# Reading the interface of a minibinder and an Ig-like domain-containing protein

The target, an Ig-like domain-containing protein from Eubacteriales: MPPLSVDRNPQDSEAPKTQPPNFLPDKDKAHALGFTKTPGTNLVSSTTVVPCQNKLTYIWFNSGRTLWAKPIQINQNNIVCWVWINSKWISQTINLKDIDTFICEWF

The starting binder, 64 residues long: GSSRFIANMSRRHARRVLPRLQEYLRYYEAALASMPPDDEEAGDIARRIRQIRRIIREFERALA

Predicted starting complex, target first:
């Protein structure tokens, strides 16, 4: 499996070079912008995530967990991201059904 | 009221944010234009476009 994480990415998607910000985005602003679930489906739409492609994004999950991510590839039901975990960027796939709210680049 | 998004935001901060909101608007408008007319998502995207336009107008008035 070619790496989607760690050291090298043949898709021109290298891990971010800097750590994420020390501040936490305002979830209320994310809601005001509509960066949350679609009311009818109760799911985050892949279309709504597109503006965040290749941008630093903060994600609130349905579980209550949160993390900084950089979406690289947006699929209909998931996104391939660099995710900041334990002080390093790791490539992971995030299912859109697990996302409650998101916001890219602090406004 | 309807201005809660810009509440407690400085003019400098608002000037930085406005271009990004305009970028998001362009993306959503293009996405809507590419959708079949009966796409269930189209209604949701159109609603998001209206909301972002309202927010942009608030910023424009505040910065005028």
């Amino acid at each position: 499996m070619p790496p989607l994480s760690v050291d090298r990415n043949p898709q021109d998607s290298e891990a971010p070079k800097t750590q994420p910000p020390n501040f936490l985005p305002d979830k209320d602003k994310a809601h005001a912008l509509g960066f949350t679930k679609t009311p009818g489906t109760n799911l985050v739409s892949s279309t709504t995530v597109v503006p965040c492609q290749n941008k630093l994004t903060y994600i609130w999950f349905n579980s209550g967990r949160t993390l900084w991510a950089k979406p690289i590839q947006i699929n209909q039901n998931n996104i391939v991201c660099w995710v900041w975990i334990n002080s390093k960027w790791i490539s992971q796939t995030i299912n859109l059904k697990d996302i409650d709210t998101f916001i890219c680049e602090w406004f | 009221g309807s201005s809660r998004f810009i509440a407690n935001m400085s003019r400098r901060h608002a000037r930085r944010v406005l271009p990004r909101l305009q970028e998001y608007l362009r993306y959503y408008e293009a996405a809507l234009a590419s959708m079949p007319p009966d796409d269930e998502e189209a209604g949701d995207i159109a609603r998001r476009i209206r909301q972002i336009r309202r927010i942009i107008r608030e910023f424009e008035r505040a910065l005028a």

The site combines short target helices, carrying K29, L33, T47, T48 and P51, with loops around F35–P39 and C104–F107. The binder meets it with three helices. All structures and binding outcomes here come from computer prediction, not measurement.

## The edge of the site and the target's G34–T38 loop

Q: Round 1 changes A to R at position 14, in binder helix 2, where alanine makes no steady target contact. Would this swap improve predicted binding?

A: No, it is a large setback. The variant has no reliable pose, and the contacts do not explain why.

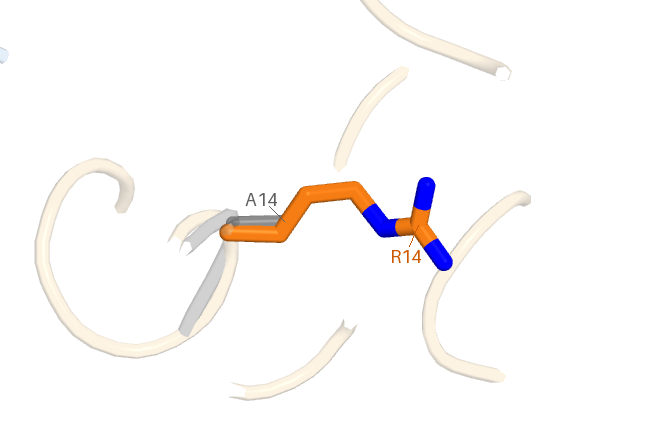
A to R at position 14 on the earlier pose, with no target residue near enough to draw (in close-ups, old side chains are gray, new ones orange and target residues blue). Each close-up shows one of several predicted models, with close polar atoms joined by dashes; the text counts only contacts that most of the models share.

Q: Round 2 changes R to A at position 48, in helix 3. The arginine hydrogen-bonds to the target's T38 and the backbone of G34 and T36, and rests on T48. True or false: predicted binding changes very little.

A: False; it deteriorates sharply, and the pose becomes uncertain. Alanine is probably too short to reach this surface.

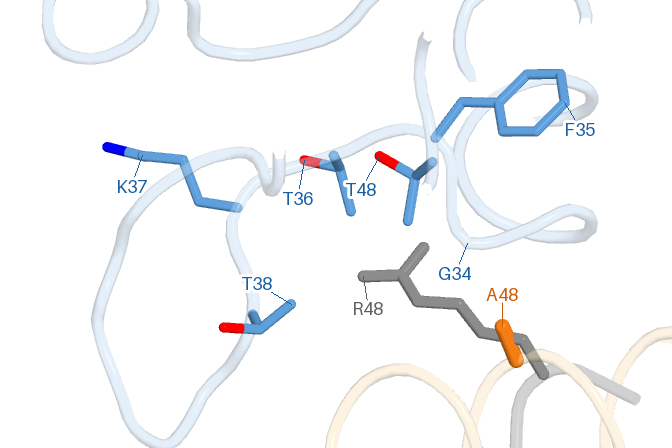
R to A at position 48, beside target G34, T36, T38 and T48.

## Contacts across the binder's helices

Q: Round 3 changes F to W at position 5, L to Q at 21 and Y to F at 27. F5, in helix 1, lies against target K29, A32 and L33. In helix 2, L21 grazes L33 and Y27 rests on P51. Is the variant predicted to outperform the starting design?

A: No, it underperforms, with no dependable pose. A bulkier ring or a polar glutamine in place of leucine could upset packing, but no single mutation can be blamed.

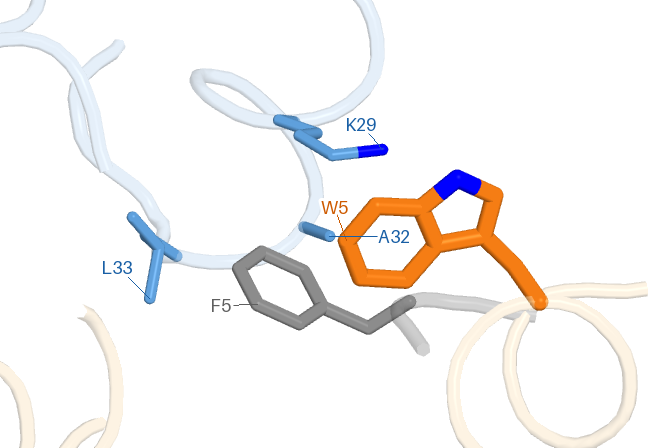
F to W at position 5 on the earlier pose, with target K29, A32 and L33.

Q: Round 4 changes H to E at position 13, D to A at 44 and R to F at 48. H13, in helix 2, touches target F107. In helix 3, D44 hydrogen-bonds to T38, and R48 to T38 and the neighbouring backbone. Would this disrupt predicted binding?

A: No, it greatly enhances it, and all three mutations carry forward. E13 forms a salt bridge with target K29, A44 touches T38, and F48 lies against G34, F35, P39 and T48. Binder V17 and R20 leave target F107, while V17 and L21 meet W106. Charge pairing and added nonpolar packing may both help, though their shares cannot be separated.

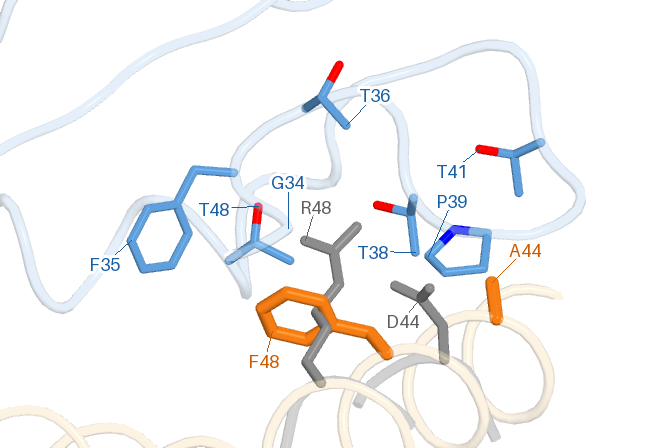
R to F at position 48 and D to A at 44, with target G34, F35, T38, P39 and T48.

## Helix 2 and the target's P51

Q: Round 5 changes Y to F at position 24, in helix 2. The tyrosine nestles against target F35, P51 and C104–W106, and hydrogen-bonds to K55 and E105. Would this swap improve on the predicted binding of the best design so far?

A: No, it is a major setback, leaving no trustworthy pose. Only the hydroxyl is removed, so its hydrogen bonds probably help anchor the helix.

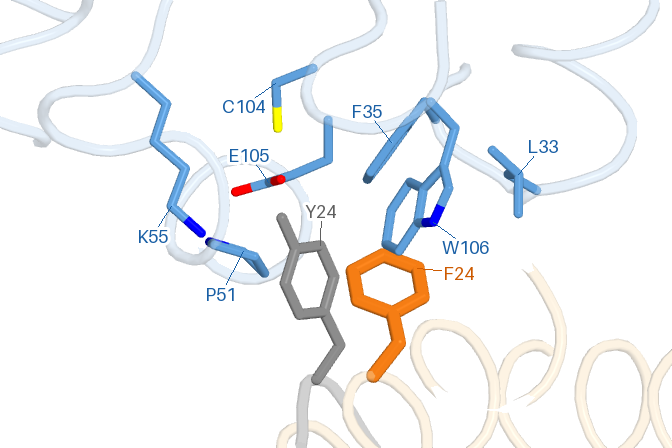
Y to F at position 24, with target F35, P51, K55, E105 and W106.

Q: Round 6 changes Y to M at position 24, Y to D at 27 and I to T at 45. Y24 spans target F35, P51 and E105, Y27 covers T47, V50 and P51, and I45, in helix 3, touches T47. True or false: predicted binding barely changes.

A: False; it deteriorates badly, and the binder sits differently. M24 touches T47 and P51, D27 has no steady partner, and T45 hydrogen-bonds to W106. Losing both rings plausibly undoes the original fit around P51.

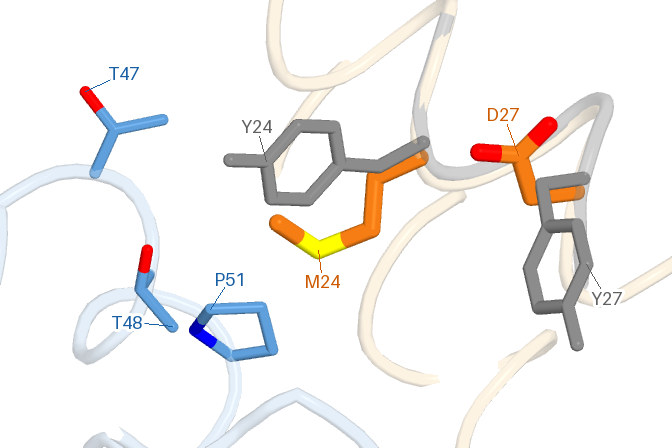
Y to M at position 24 and Y to D at 27, with the old binder laid onto the new pose by target T47, T48 and P51.

Q: Round 7 changes Y to I at position 24, R to Y at 47 and I to H at 52. Y24 has the same partners as before. In helix 3, R47 rests on target P39 and hydrogen-bonds to its backbone, while I52 brushes L33. Is this variant predicted to outperform the best design so far?

A: No, it falls far short and finds no convincing pose. Losing Y24 could be enough, given round 5, but the other mutations may contribute.

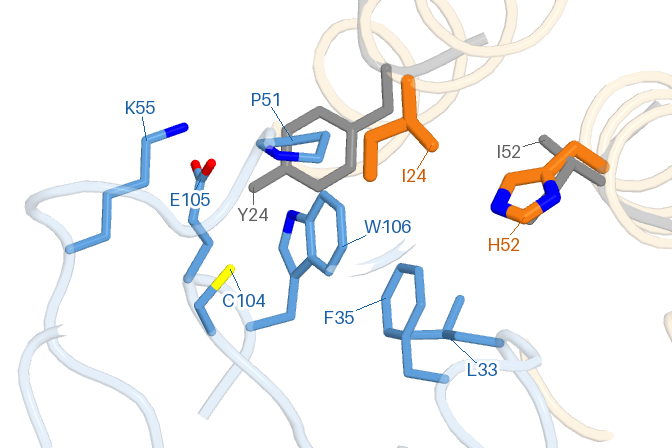
Y to I at position 24 and I to H at 52 on the earlier pose, with target L33, F35, P51 and E105.

Q: Round 8 changes Y to F at position 27, where the ring covers target T47, V50 and P51. Would this disrupt predicted binding?

A: No, it strongly enhances it, and F27 carries forward. The ring keeps V50 and P51 and leaves T47, while binder F5 gains contact with target D28. Unlike Y24, this tyrosine made no hydrogen bond to the target, so a purely nonpolar ring probably suits the valine and proline better. Round 3 included this mutation too: a mixed result can hide a useful change.

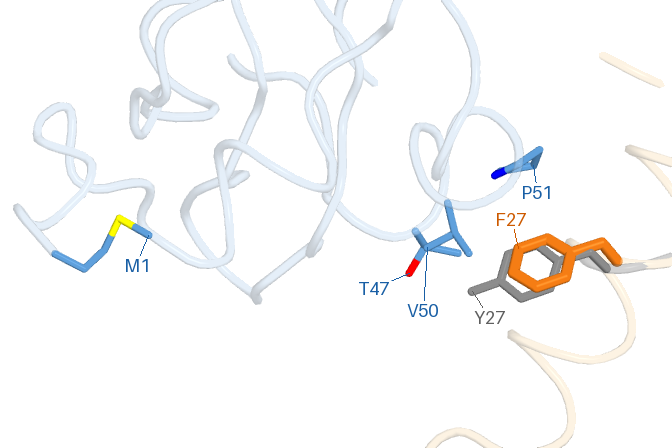
Y to F at position 27, with target T47, V50 and P51.

## The binder's aromatic side chains

Q: Round 9 changes F to L at position 5, whose ring lies on target D28, K29 and A32. Would this swap improve predicted binding?

A: No, it is a setback. L5 keeps K29 and A32 but trades D28 for L33. Binder S2 loses target A32, and R16 loses W106. Phenylalanine's flat ring may seat helix 1 better.

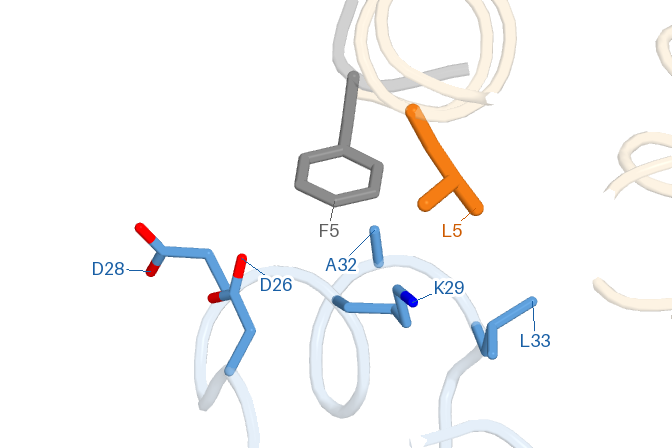
F to L at position 5, with target D28, K29, A32 and L33.

Q: Round 10 changes F to W at position 48, which now sits against target P39 and T48. True or false: predicted binding changes very little.

A: False; it deteriorates steeply, and the binder cannot be placed with confidence. Alanine seemed too small here, and tryptophan's rigid double ring is probably too wide.

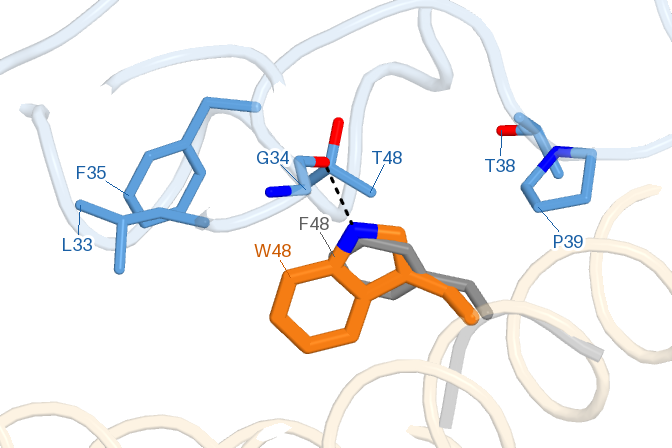
F to W at position 48, with target F35, P39 and T48.

Q: Round 11 changes Y to F at position 24, now with F27 present. Y24 contacts target F35, P51, E105 and W106, and hydrogen-bonds to E105. Is the variant predicted to outperform the best design so far?

A: No, it underperforms by a wide margin. F24 keeps those packing partners and adds C104, but the hydrogen bond is gone. This strengthens the inference that the hydroxyl matters.

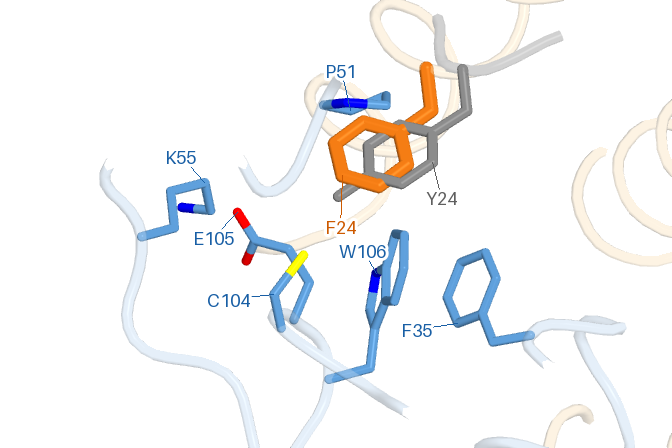
Y to F at position 24, with target F35, P51, C104, E105 and W106.

## Around the target's A32 and P39

Q: Round 12 changes S to A at position 2, R to Y at 47 and Q to R at 51. S2, in helix 1, hydrogen-bonds to the backbone of target A32, and R47 to that of P39. Q51, in helix 3, skims G34 and P39. Would this disrupt predicted binding?

A: Yes, severely. A2 loses steady contact, and Y47 touches T38 and P39 without a hydrogen bond. R51 bonds to the backbone of H31 and A32, and binder R4 pairs with target D28, but the E13–K29 salt bridge disappears. The new contacts apparently do not repay the losses.

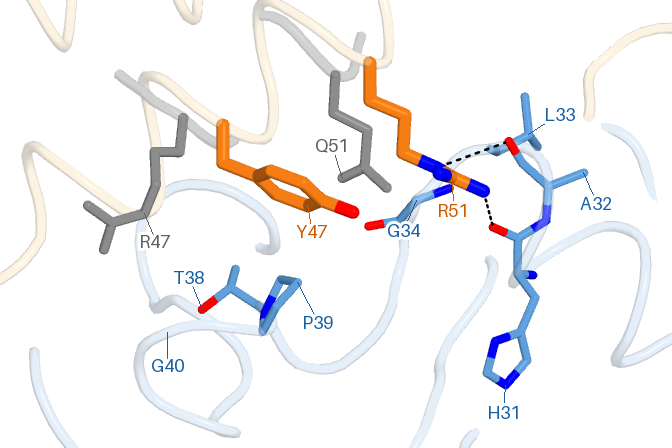
Q to R at position 51 and R to Y at 47, with target H31, A32, T38 and P39.

Q: Round 13 changes A to S at position 44, which only grazes target T38, P39 and T41. Would this swap improve predicted binding?

A: No, it is a lateral change, and A44 stays. Serine touches the same residues just as lightly, suggesting that either small side chain fits.

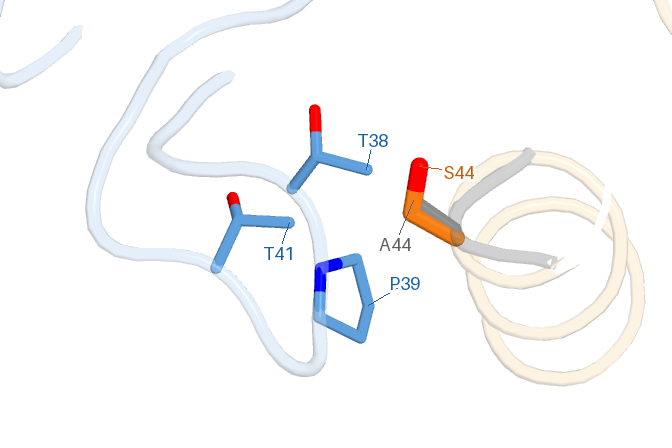
A to S at position 44, with target T38, P39 and T41.

## Helix 2 and the target's W106

Q: Round 14 changes R to K at position 16. The arginine lies on target W106, close to the like-charged K29. True or false: predicted binding hardly changes.

A: False; it deteriorates greatly. K16 has no steady contact, and binder S2 and F48 lose target A32 and P39, respectively. The charge is unchanged, so arginine's flat guanidinium group, well suited to lying on tryptophan, is probably what counts.

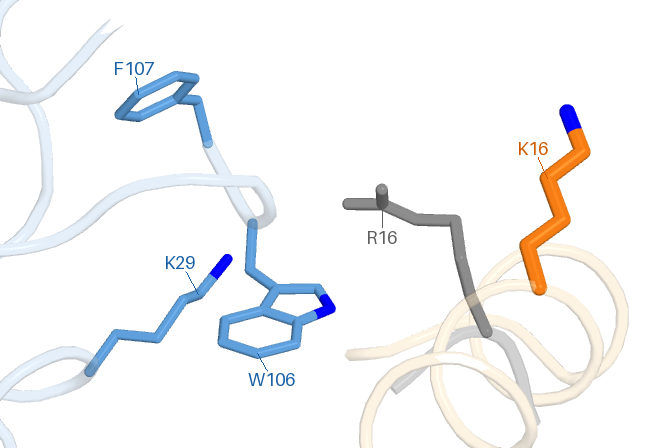
R to K at position 16, with target K29, W106 and F107.

Q: Round 15 changes Y to F at position 24, R to Y at 47 and Q to R at 51. Y24 hydrogen-bonds to target E105 and R47 to the P39 backbone, while Q51 skims G34 and P39. Is this variant predicted to outperform the best design so far?

A: No, it underperforms heavily. F24 and Y47 keep their packing but lose their hydrogen bonds. R51 again bonds to the H31 and A32 backbone, which seemingly cannot compensate.

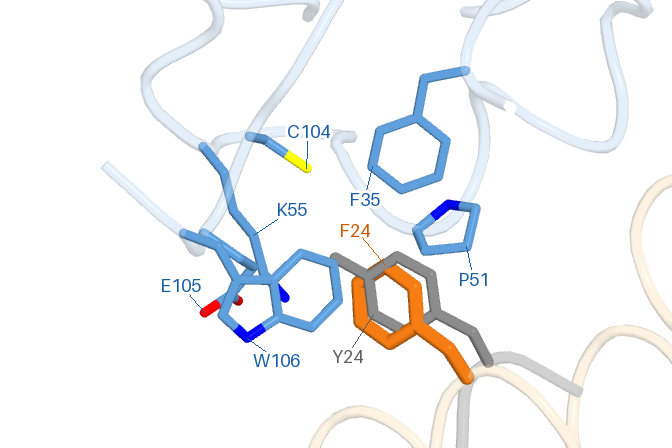
Y to F at position 24, with target F35, P51, E105 and W106.

Q: Round 16 changes V to T at position 17, which rests on target W106. Would this disrupt predicted binding?

A: Yes, substantially. T17 still touches W106, while binder S2 and F5 lose target A32 and D28, respectively. Threonine is about valine's size, so its polar hydroxyl is the likely mismatch.

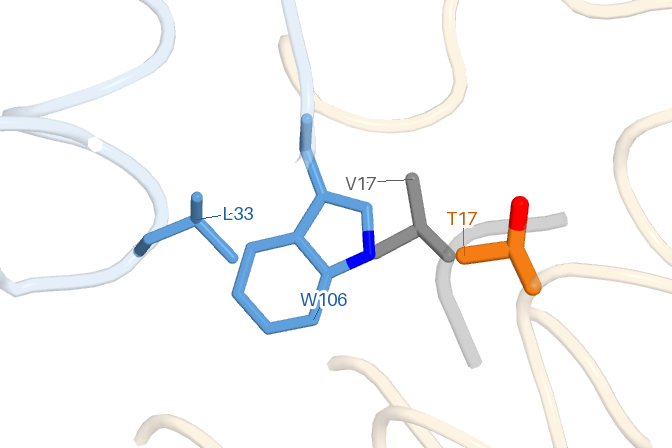
V to T at position 17, with target L33 and W106.

Q: Round 17 changes V to F at position 17, again where valine meets target W106. Would this swap improve predicted binding?

A: No, it is a large setback. F17 contacts W106, but S2 and F5 lose the same partners as in round 16. The ring may be too bulky, suggesting that both size and polarity matter here.

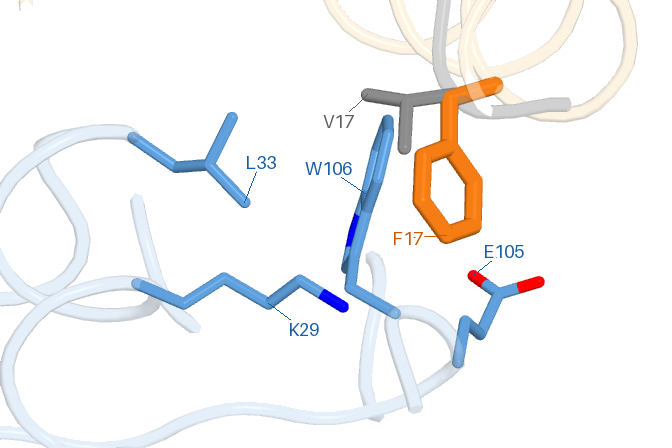
V to F at position 17, with target K29, L33, E105 and W106.

## What the target wants from a binder

The best design overall comes from round 8 and carries E13, F27, A44 and F48. It has a confidently modelled interface and is predicted to bind far better than the start.

Its sequence: GSSRFIANMSRREARRVLPRLQEYLRFYEAALASMPPDDEEAGAIARFIRQIRRIIREFERALA

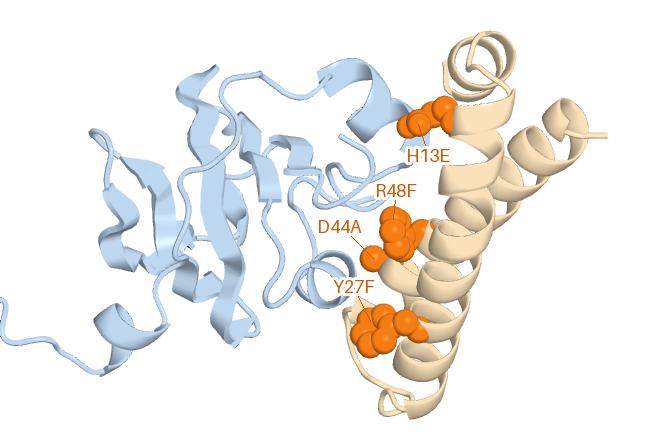
The final complex, with the target pale blue, the binder pale orange and side chains that differ from the start as orange spheres.

The predictions favor a binder whose helix 2 carries much of the interface. They prefer tyrosine at 24, packing on target F35, P51 and W106 while hydrogen-bonding to E105, and phenylalanine at 27 over V50 and P51. Against target W106, they favor arginine at 16 and a compact, nonpolar valine at 17.

On the flanking helices, they favor phenylalanine at 5, against target D28, K29 and A32, and at 48, against P39 and T48. Binder E13 pairs with target K29, though its benefit, like that of F48 over arginine, is seen only in combination. Position 44 accepts alanine or serine.

The predictions argue against removing the hydroxyl at 24, placing alanine or tryptophan at 48, making 17 polar or bulky, and introducing leucine at 5, arginine at 14 or lysine at 16.